# Reading the interface between a minibinder and acyl-CoA thioesterase II

The target is acyl-CoA thioesterase II from Streptosporangiales, a member of an enzyme family that hydrolyses acyl-CoA thioesters. The sequence shown may be one domain of the protein.

Its binding site is built mostly from loops and strands, and mixes charged side chains with nonpolar patches. The binder is a helical miniprotein of 68 residues. All structures and binding effects here are model predictions, and experiments might show something different.

Target sequence: MRATSREAWRYRMGIVADLASALDLERLGANRFRGDSVDSPERDVVFGGQLIGQCAVAAARGEPAAGKRVKTVHALFARTASKAHPIDFEVEFLHAGRTMASATVTVTQGGRLCARAMALLTTADDDLIRHAAPMPDVEPPEALEPVTDPYVGRELRVAGGADLNGSSTPGGAGPSAAASADSTELSVWTRMPGAAPASSAEPAIAQAMLAHASAGFLIGAAMRPHPELTIADAHDKFSTGILGHSVTFHEEADVSDWILLAHESPYAGRGRSYGRGHAFARDGRLVASFAQDAIIRSFATRPGAEGGRRGKASVL

Starting binder: MIYEPRLGREITDEEALELVEEDEDYLRDFFGGSEPISYAFLPEEKKELVRAYSEFFRELMELIFERR

Structure prediction before any mutation:
Amino acid sequence: MRATSREAWRYRMGIVADLASALDLERLGANRFRGDSVDSPERDVVFGGQLIGQCAVAAARGEPAAGKRVKTVHALFARTASKAHPIDFEVEFLHAGRTMASATVTVTQGGRLCARAMALLTTADDDLIRHAAPMPDVEPPEALEPVTDPYVGRELRVAGGADLNGSSTPGGAGPSAAASADSTELSVWTRMPGAAPASSAEPAIAQAMLAHASAGFLIGAAMRPHPELTIADAHDKFSTGILGHSVTFHEEADVSDWILLAHESPYAGRGRSYGRGHAFARDGRLVASFAQDAIIRSFATRPGAEGGRRGKASVL
Amino acid sequence: MIYEPRLGREITDEEALELVEEDEDYLRDFFGGSEPISYAFLPEEKKELVRAYSEFFRELMELIFERR
Repeated sequence: MRATSREAWRYRMGIVADLASALDLERLGANRFRGDSVDSPERDVVFGGQLIGQCAVAAARGEPAAGKRVKTVHALFARTASKAHPIDFEVEFLHAGRTMASATVTVTQGGRLCARAMALLTTADDDLIRHAAPMPDVEPPEALEPVTDPYVGRELRVAGGADLNGSSTPGGAGPSAAASADSTELSVWTRMPGAAPASSAEPAIAQAMLAHASAGFLIGAAMRPHPELTIADAHDKFSTGILGHSVTFHEEADVSDWILLAHESPYAGRGRSYGRGHAFARDGRLVASFAQDAIIRSFATRPGAEGGRRGKASVL
Repeated sequence: MIYEPRLGREITDEEALELVEEDEDYLRDFFGGSEPISYAFLPEEKKELVRAYSEFFRELMELIFERR
């Protein structure tokens, strides 16, 4: 399958130029879907945020899901996936009733298990009780320095003087390191101005874009109070990676407008990190909450490792 | 033959497959799924290293898929 025109097209194009195209899964059967990946020329590995977003779309497009919205999606990541190959999503509904449904989504590539997710879908009911956590008191996005994600066309603004990646880069660690060096709190405004056609037409696309955004900053948040580490050394000194991610959607959100992602990491240890956060619409509505378990551990210290960037290869 | 960037040398297809078969976490520890944007801002020499690892991963995945 290496030289098929379909796979060559996907790889040569970086599969797709934007996130909305990656989320618009191809239907292969009633509950079977296939997806492409967003380009990143530095990495062939598929980002877990893409996979959990694609899982939410797959669940929402399943036959018994009609009339419901994704409420919660939880994914565990088993193996890395390659952007150069299509990704398959198989949905199995565990139950489907009048107001709720639940499903698993099995993610494979070339017959290898990459991830498995569980999704809950629901209709909305009238309030009986109502409350929400307040949006953090941070600068508005217009007062902040712009950062553009070159791979997905996402606009970002980092609040509170923080470094976007949660650890100091040289030169990038100034006020953020000084102002919040002991804190894992990280607040990031994000928007995708080009999202509105697809995200307006299909709520699951908006949810998936939000899920994607929710997965990207929690490892960085955990690293913030540990300035001796930098993401630039991940291939030489330590390993990072998402083990599991979950999103609960509370309210509809317009991902083409500013959404604040407020992150924290209350625990890191034993080669792992746990992080969590909330997404707020610009008007302060709490629109989603998320949590992540990840690896942050010493890189390749197995027997035969020679240290640094040469470690793992000597195991054999 | 596949170039293994941590060894700085080529290894056989059989050796490459054995790395994955002996340690399912090999790819996870080696290629961890960090946020893509953090790689976009790396210095150019670090980007070259990340691309070399990415090339090895892609060749390995092609080999794995060919065996399916």

Each trial makes one or more substitutions in the reference, meaning the best design so far, and is compared with it. Substitutions are carried forward only when the variant becomes the new reference.

## Contacts with the target's loops

Trial 1 makes p.Arg6Glu, and predicted affinity is lower. In the reference, binder Arg6 reaches from a loop to hydrogen-bond with the backbone of target His235. Glutamate reverses the charge and cannot donate such a bond, a plausible cause, although the variant cannot be placed reliably enough to inspect its contacts.

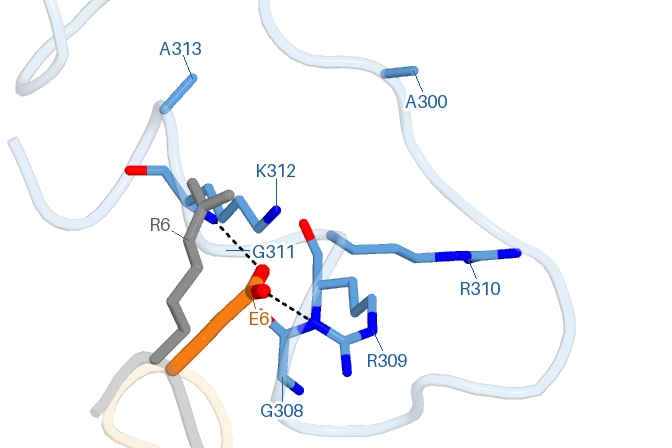
The p.Arg6Glu site, with the old side chain in gray, the new one in orange, and target residues including Ala300, Arg309 and Arg310 in blue. Throughout, dashed lines are the polar contacts of just the one model drawn; the description keeps to bonds found in a majority of the models.

In trial 2, p.Phe65Ser ranks worse. Binder Phe65, in helix 4, rests against target His85, Gln109 and Gly110. Serine is probably too small to cover that surface, and the model finds no dependable arrangement for the complex.

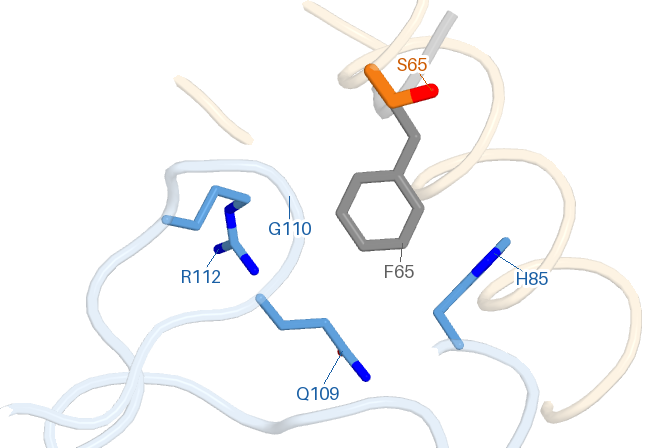
The p.Phe65Ser site beside target His85, Gln109, Gly110 and Arg112.

With p.Tyr39Trp in trial 3, the modelled interaction gets far weaker. Binder Tyr39, in helix 3, both lies against target Arg43 and hydrogen-bonds to it. Tryptophan is also aromatic, but it is bulkier and lacks the hydroxyl. Either difference could matter, and the variant's placement is too uncertain to tell which.

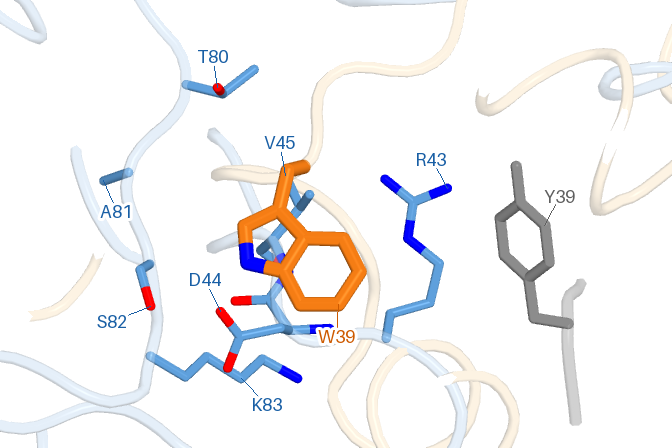
The p.Tyr39Trp variant laid onto the reference pose, near target Arg43, Asp44 and Val45.

Trial 4, p.Phe65Gln, is predicted to weaken binding. Once again, no trustworthy pose emerges without the ring that covers target His85, Gln109 and Gly110. Since both a short and a longer polar side chain fall behind, this patch seems to prefer a broad nonpolar face.

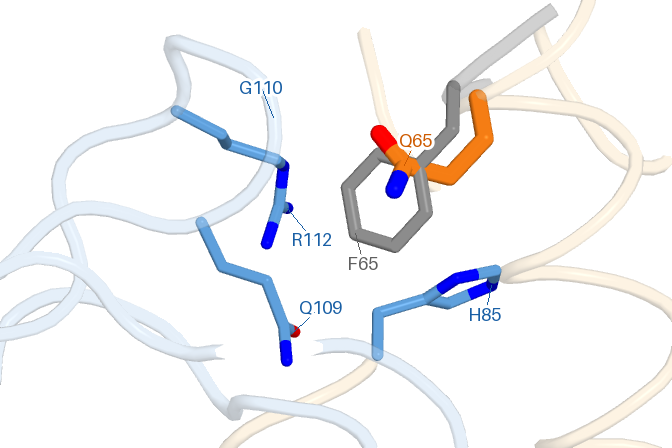
The p.Phe65Gln site with target His85, Gln109, Gly110 and Arg112.

## Helix 4, the central loop and helix 3

Trial 5 introduces p.Ala52Lys, and the design ranks better, becoming the reference. Neither side chain at this helix 4 position keeps a steady contact with the target. Elsewhere, binder Glu35 gains a salt bridge to target Arg154, and binder Pro36 and Ile37 settle against target Tyr151 and Pro150, respectively. Binder Ser54 loses its hydrogen bond to the backbone of target Asp44. The benefit appears indirect, and the contacts do not show how lysine produces it.

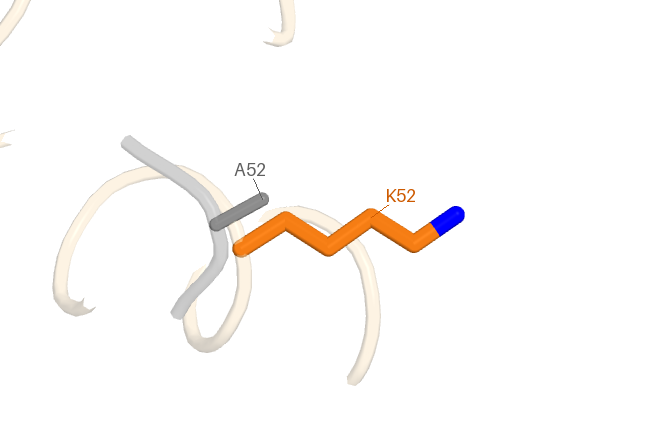
The p.Ala52Lys site, with no target residue close enough to be drawn.

In trial 6, p.Phe30Tyr/p.Ser34Met/p.Glu48Lys leaves predicted affinity about the same, so the reference stands. In binder helix 2, Tyr30 meets target Phe299 just as phenylalanine does. In the central loop, between helices 2 and 3, Met34 replaces serine's glancing contacts with packing against target Ile231, Ala234 and Thr240. Binder position 48, in helix 4, has no stable partner either way, while binder Ile37 loses target Pro150. Gains and losses may cancel, so a neutral combination need not mean that each substitution is neutral.

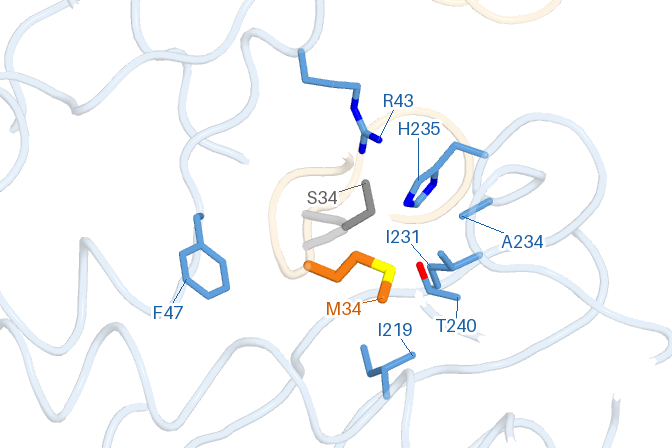
The p.Ser34Met site among target residues including Ile231, Ala234, His235 and Thr240.

The trial 7 variant, p.Ala40Arg, is predicted to bind more weakly. Binder Ala40, in helix 3, only grazes target Thr148, and arginine finds no lasting partner. The binder shifts: its Asp25 gains a salt bridge to target Arg297 and its Ser34 meets target Ile242, but links to target Ser239, Arg154 and Pro150 are lost. A long, charged side chain may be hard to accommodate here without disturbing the surrounding interface.

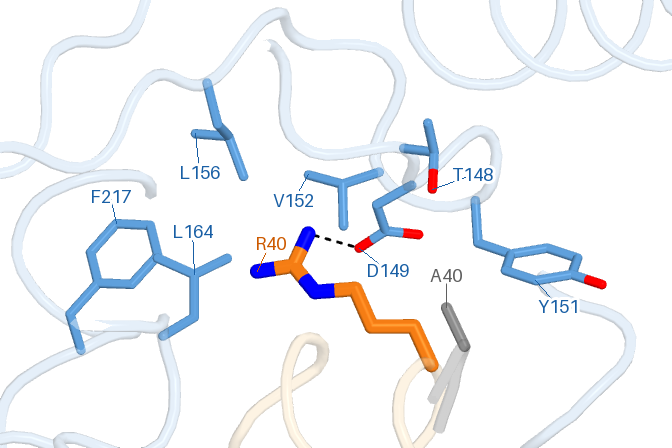
The p.Ala40Arg site near target Thr148, Asp149 and Tyr151.

## The target's strands and the charged residues around them

Trial 8 combines p.Arg28Ala/p.Leu49Ile/p.Ile64Ala, and the modelled interaction gets weaker. Binder Arg28, in helix 2, hydrogen-bonds to the backbones of target Phe77 and Ala78 while leaning on Leu243 and Ile295. Alanine makes only faint contacts. In binder helix 4, Ile49 keeps little of leucine's contact with target Asp236, and Ala64 no longer reaches target Arg112. The pose also moves. All three positions lose contact, so none can be singled out as the cause.

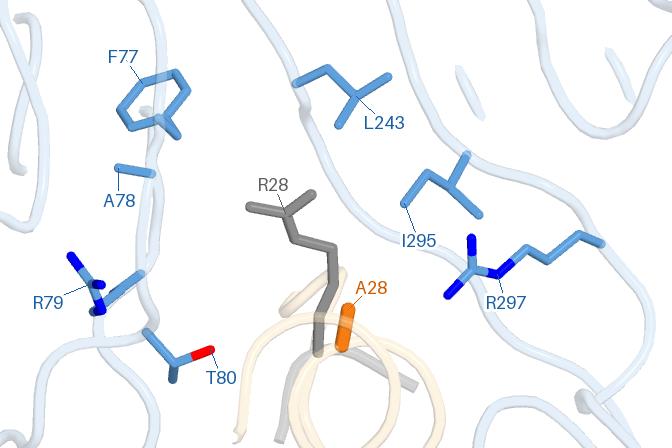
The p.Arg28Ala site with target Phe77, Ala78, Leu243 and Ile295.

Predicted affinity is lower for p.Gly33Ile in trial 9. Binder Gly33, in the central loop, merely brushes target Val45 and Ile242. Isoleucine nestles against target Phe47, Phe77 and Ile242, and forms a backbone-to-backbone hydrogen bond with the last. However, the binder moves, and despite some other gains its Pro36, Ile37 and Phe41 lose target Tyr151, Pro150 and Asn165, respectively. Better local packing seems to cost the neighbouring segment its fit, and glycine's flexibility may also matter.

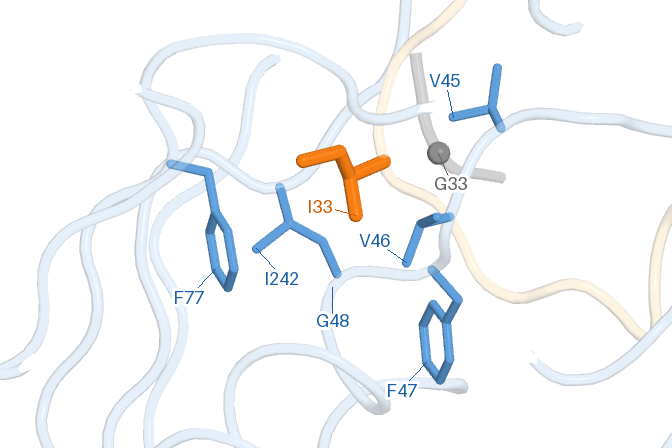
The p.Gly33Ile site beside target Phe47, Phe77 and Ile242.

Trial 10, p.Glu24Met/p.Ser38Asp/p.Lys46Arg, ranks worse. At binder loop position 24, a salt bridge to target Arg79 gives way to simple packing. In helix 3, Asp38 still touches target Ile231, but now sets a charge against that nonpolar side chain. In helix 4, Lys46 pairs with target Asp233 and Asp236, whereas arginine keeps only the Asp236 bridge and adds a hydrogen bond to the backbone of target Ala232. The pose shifts, and any of the substitutions could contribute.

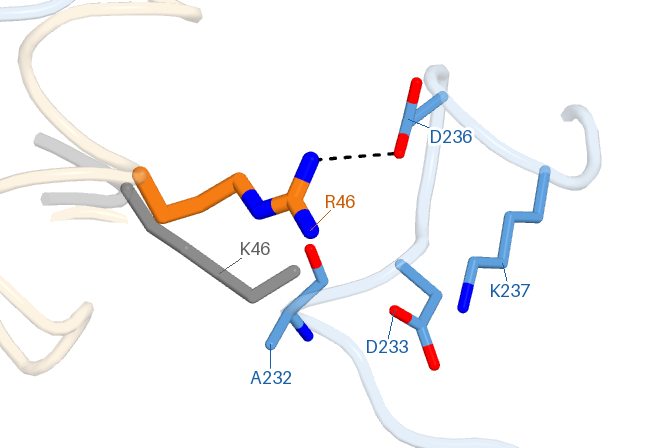
The p.Lys46Arg site with target Ala232, Asp233, Asp236 and Lys237.

## Helix 2 and the surface around target Arg297

In trial 11, p.Asp25Asn/p.Leu27Tyr/p.Phe31Gln is predicted to weaken binding. Binder position 25 stays in light contact with target Arg297 but loses its complementary charge. Binder Tyr27 gives up leucine's slight contacts with target Thr80 and Arg112, while Gln31, in the central loop, sits against target Val45. The binder repositions, gaining contacts through helix 4 but losing links to target Ser239, Phe299 and Arg154. That rearrangement may matter more than the modest local changes.

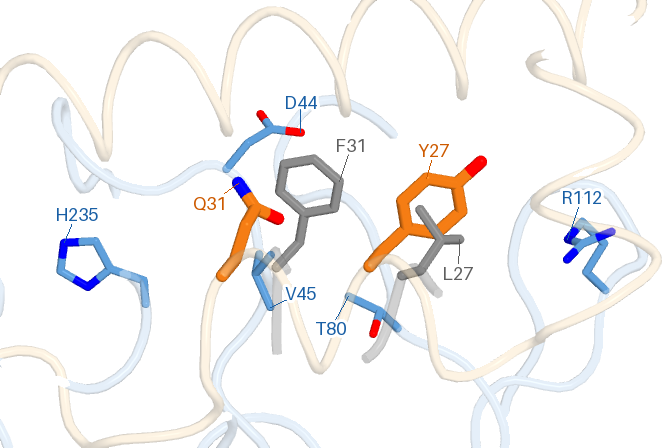
The p.Leu27Tyr/p.Phe31Gln sites near target Val45, Thr80, Arg112 and His235.

Trial 12 makes p.Asp29Val, and predicted affinity is far lower. Binder Asp29 forms a salt bridge with target Arg297 and a hydrogen bond with Ser239, while its backbone bonds to target His235 and Ser239. Valine offers neither a charge nor a polar side chain, and the variant has no reliable placement. Loss of this network is the likely explanation.

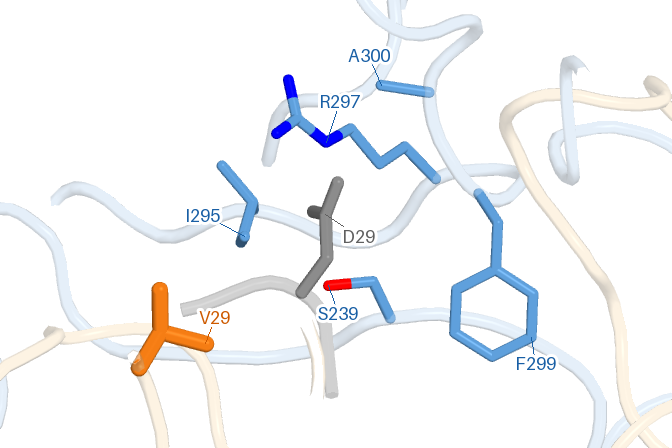
The p.Asp29Val variant laid onto the reference pose, near target Ser239, Arg297 and Phe299.

With p.Asp25Tyr, trial 13 ranks far worse. Binder Asp25 only skims target Arg297 in the reference, yet the variant cannot be positioned with confidence. So slight a contact does not explain so large a drop, though lost charge attraction or the ring's bulk may play a part.

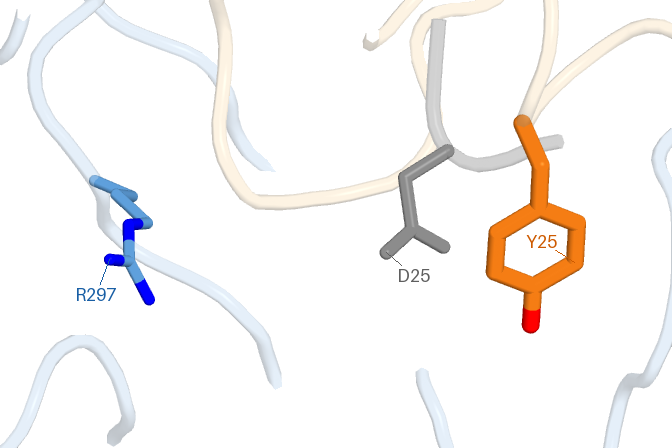
The p.Asp25Tyr site beside target Arg297.

## The surface around target Ile231

The trial 14 design, p.Glu18Lys/p.Glu35Asp/p.Ser38Phe, is predicted to bind more tightly and becomes the reference. Where binder Ser38 meets only target Ile231, Phe38 also spreads over Leu164, Gly216 and Phe217. Binder Asp35 keeps the salt bridge to target Arg154 and adds contact with Phe47, although it lies near the like-charged target Asp149. Binder position 18, in helix 1, makes no steady contact before or after. Elsewhere, binder Lys47 gains a salt bridge to target Glu42. An aromatic ring on a nonpolar patch is an appealing explanation, but no variant tests it alone.

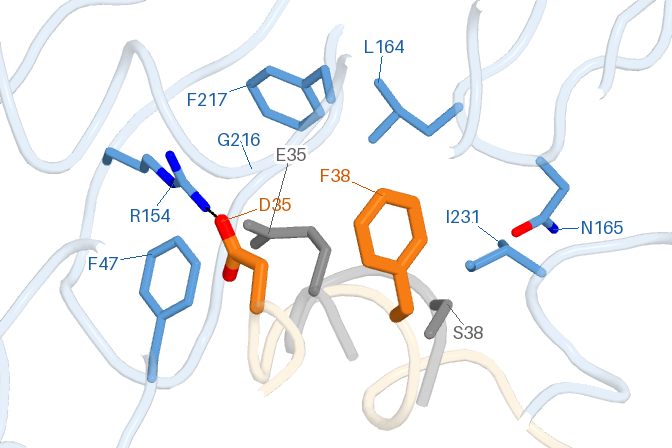
The p.Glu35Asp/p.Ser38Phe sites with target Phe47, Arg154, Leu164, Phe217 and Ile231.

Trial 15 applies p.Ser34Met by itself, and the modelled interaction gets stronger, so this substitution is kept too. Serine makes only marginal contacts, whereas methionine's flexible, nonpolar chain lies along target Ile231, Ala234 and His235. A backbone hydrogen bond to target His235 also passes from binder Asp29 to Gly32. Here the gain belongs to one substitution and probably reflects fuller packing. In trial 6, the accompanying substitutions may mask that benefit, or it may depend on the newer reference, whose Phe38 also touches target Ile231.

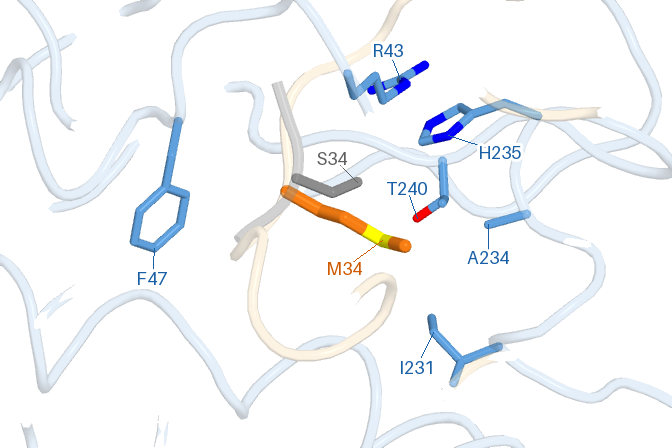
The p.Ser34Met site near target Ile231, Ala234 and His235.

## Helix 4 and the target's acidic residues

In trial 16, p.Lys46Arg/p.Arg51Gln/p.Arg58Ile ranks worse. Binder Arg46 hardly reaches target Asp233 and Asp236, Gln51 loses the salt bridge to target Glu42, and Ile58 touches target Trp9 and Asp44 but cannot pair with the latter's charge. Losing these salt bridges probably outweighs the added packing, though their individual costs are unknown.

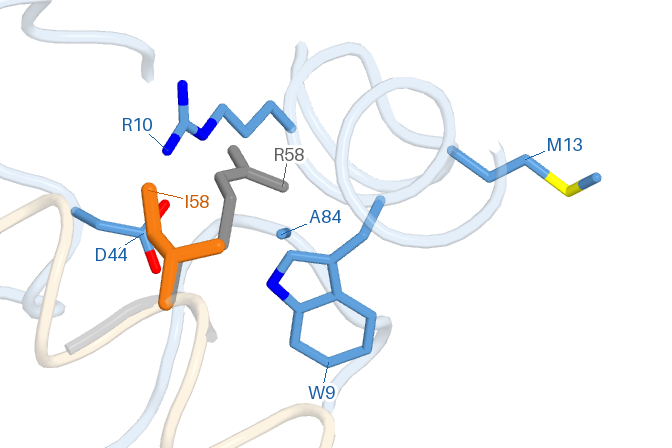
The p.Arg58Ile site near target Trp9, Arg10 and Asp44.

## The interface as a whole

The best design overall comes from trial 15 and carries p.Glu18Lys/p.Ser34Met/p.Glu35Asp/p.Ser38Phe/p.Ala52Lys. It ranks far better than the starting binder, and its interface is predicted with confidence.

Final binder: MIYEPRLGREITDEEALKLVEEDEDYLRDFFGGMDPIFYAFLPEEKKELVRKYSEFFRELMELIFERR

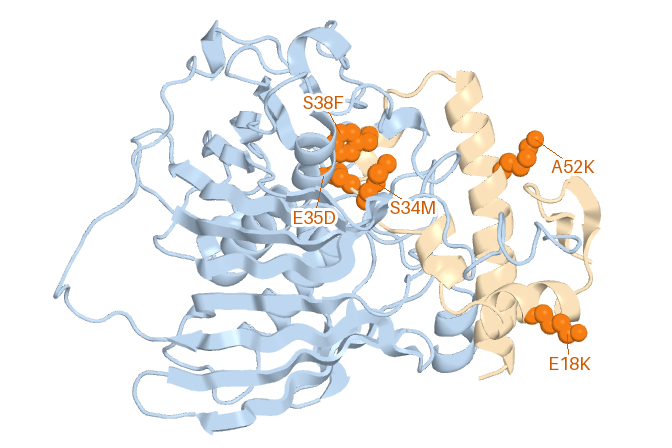
The final complex, with the target in pale blue, the binder in pale orange, and side chains that differ from the start as orange spheres.

The predictions favor a binder that keeps its polar anchors: Asp25 and Asp29 facing target Arg297, Tyr39 against target Arg43, and Arg6 at the backbone of target His235. They also favor nonpolar coverage, with binder Met34 on target Ile231 and Ala234, and binder Phe65 over target His85 and Gln109.

Evidence from combined substitutions is less direct. It supports binder Phe38 on the patch around target Leu164 and Phe217, an acid at binder position 35 near target Arg154, and binder Arg28 at the backbone of target Ala78. It also supports keeping binder Lys46, Arg51 and Arg58 opposite the target's acidic side chains. Binder Lys52 is favored without a clear structural reason.

The predictions argue against small or polar replacements for binder Phe65, removing the acids of helix 2, and adding bulk at binder positions 33, 39 or 40. They favor extra packing where it leaves the binder's overall placement intact.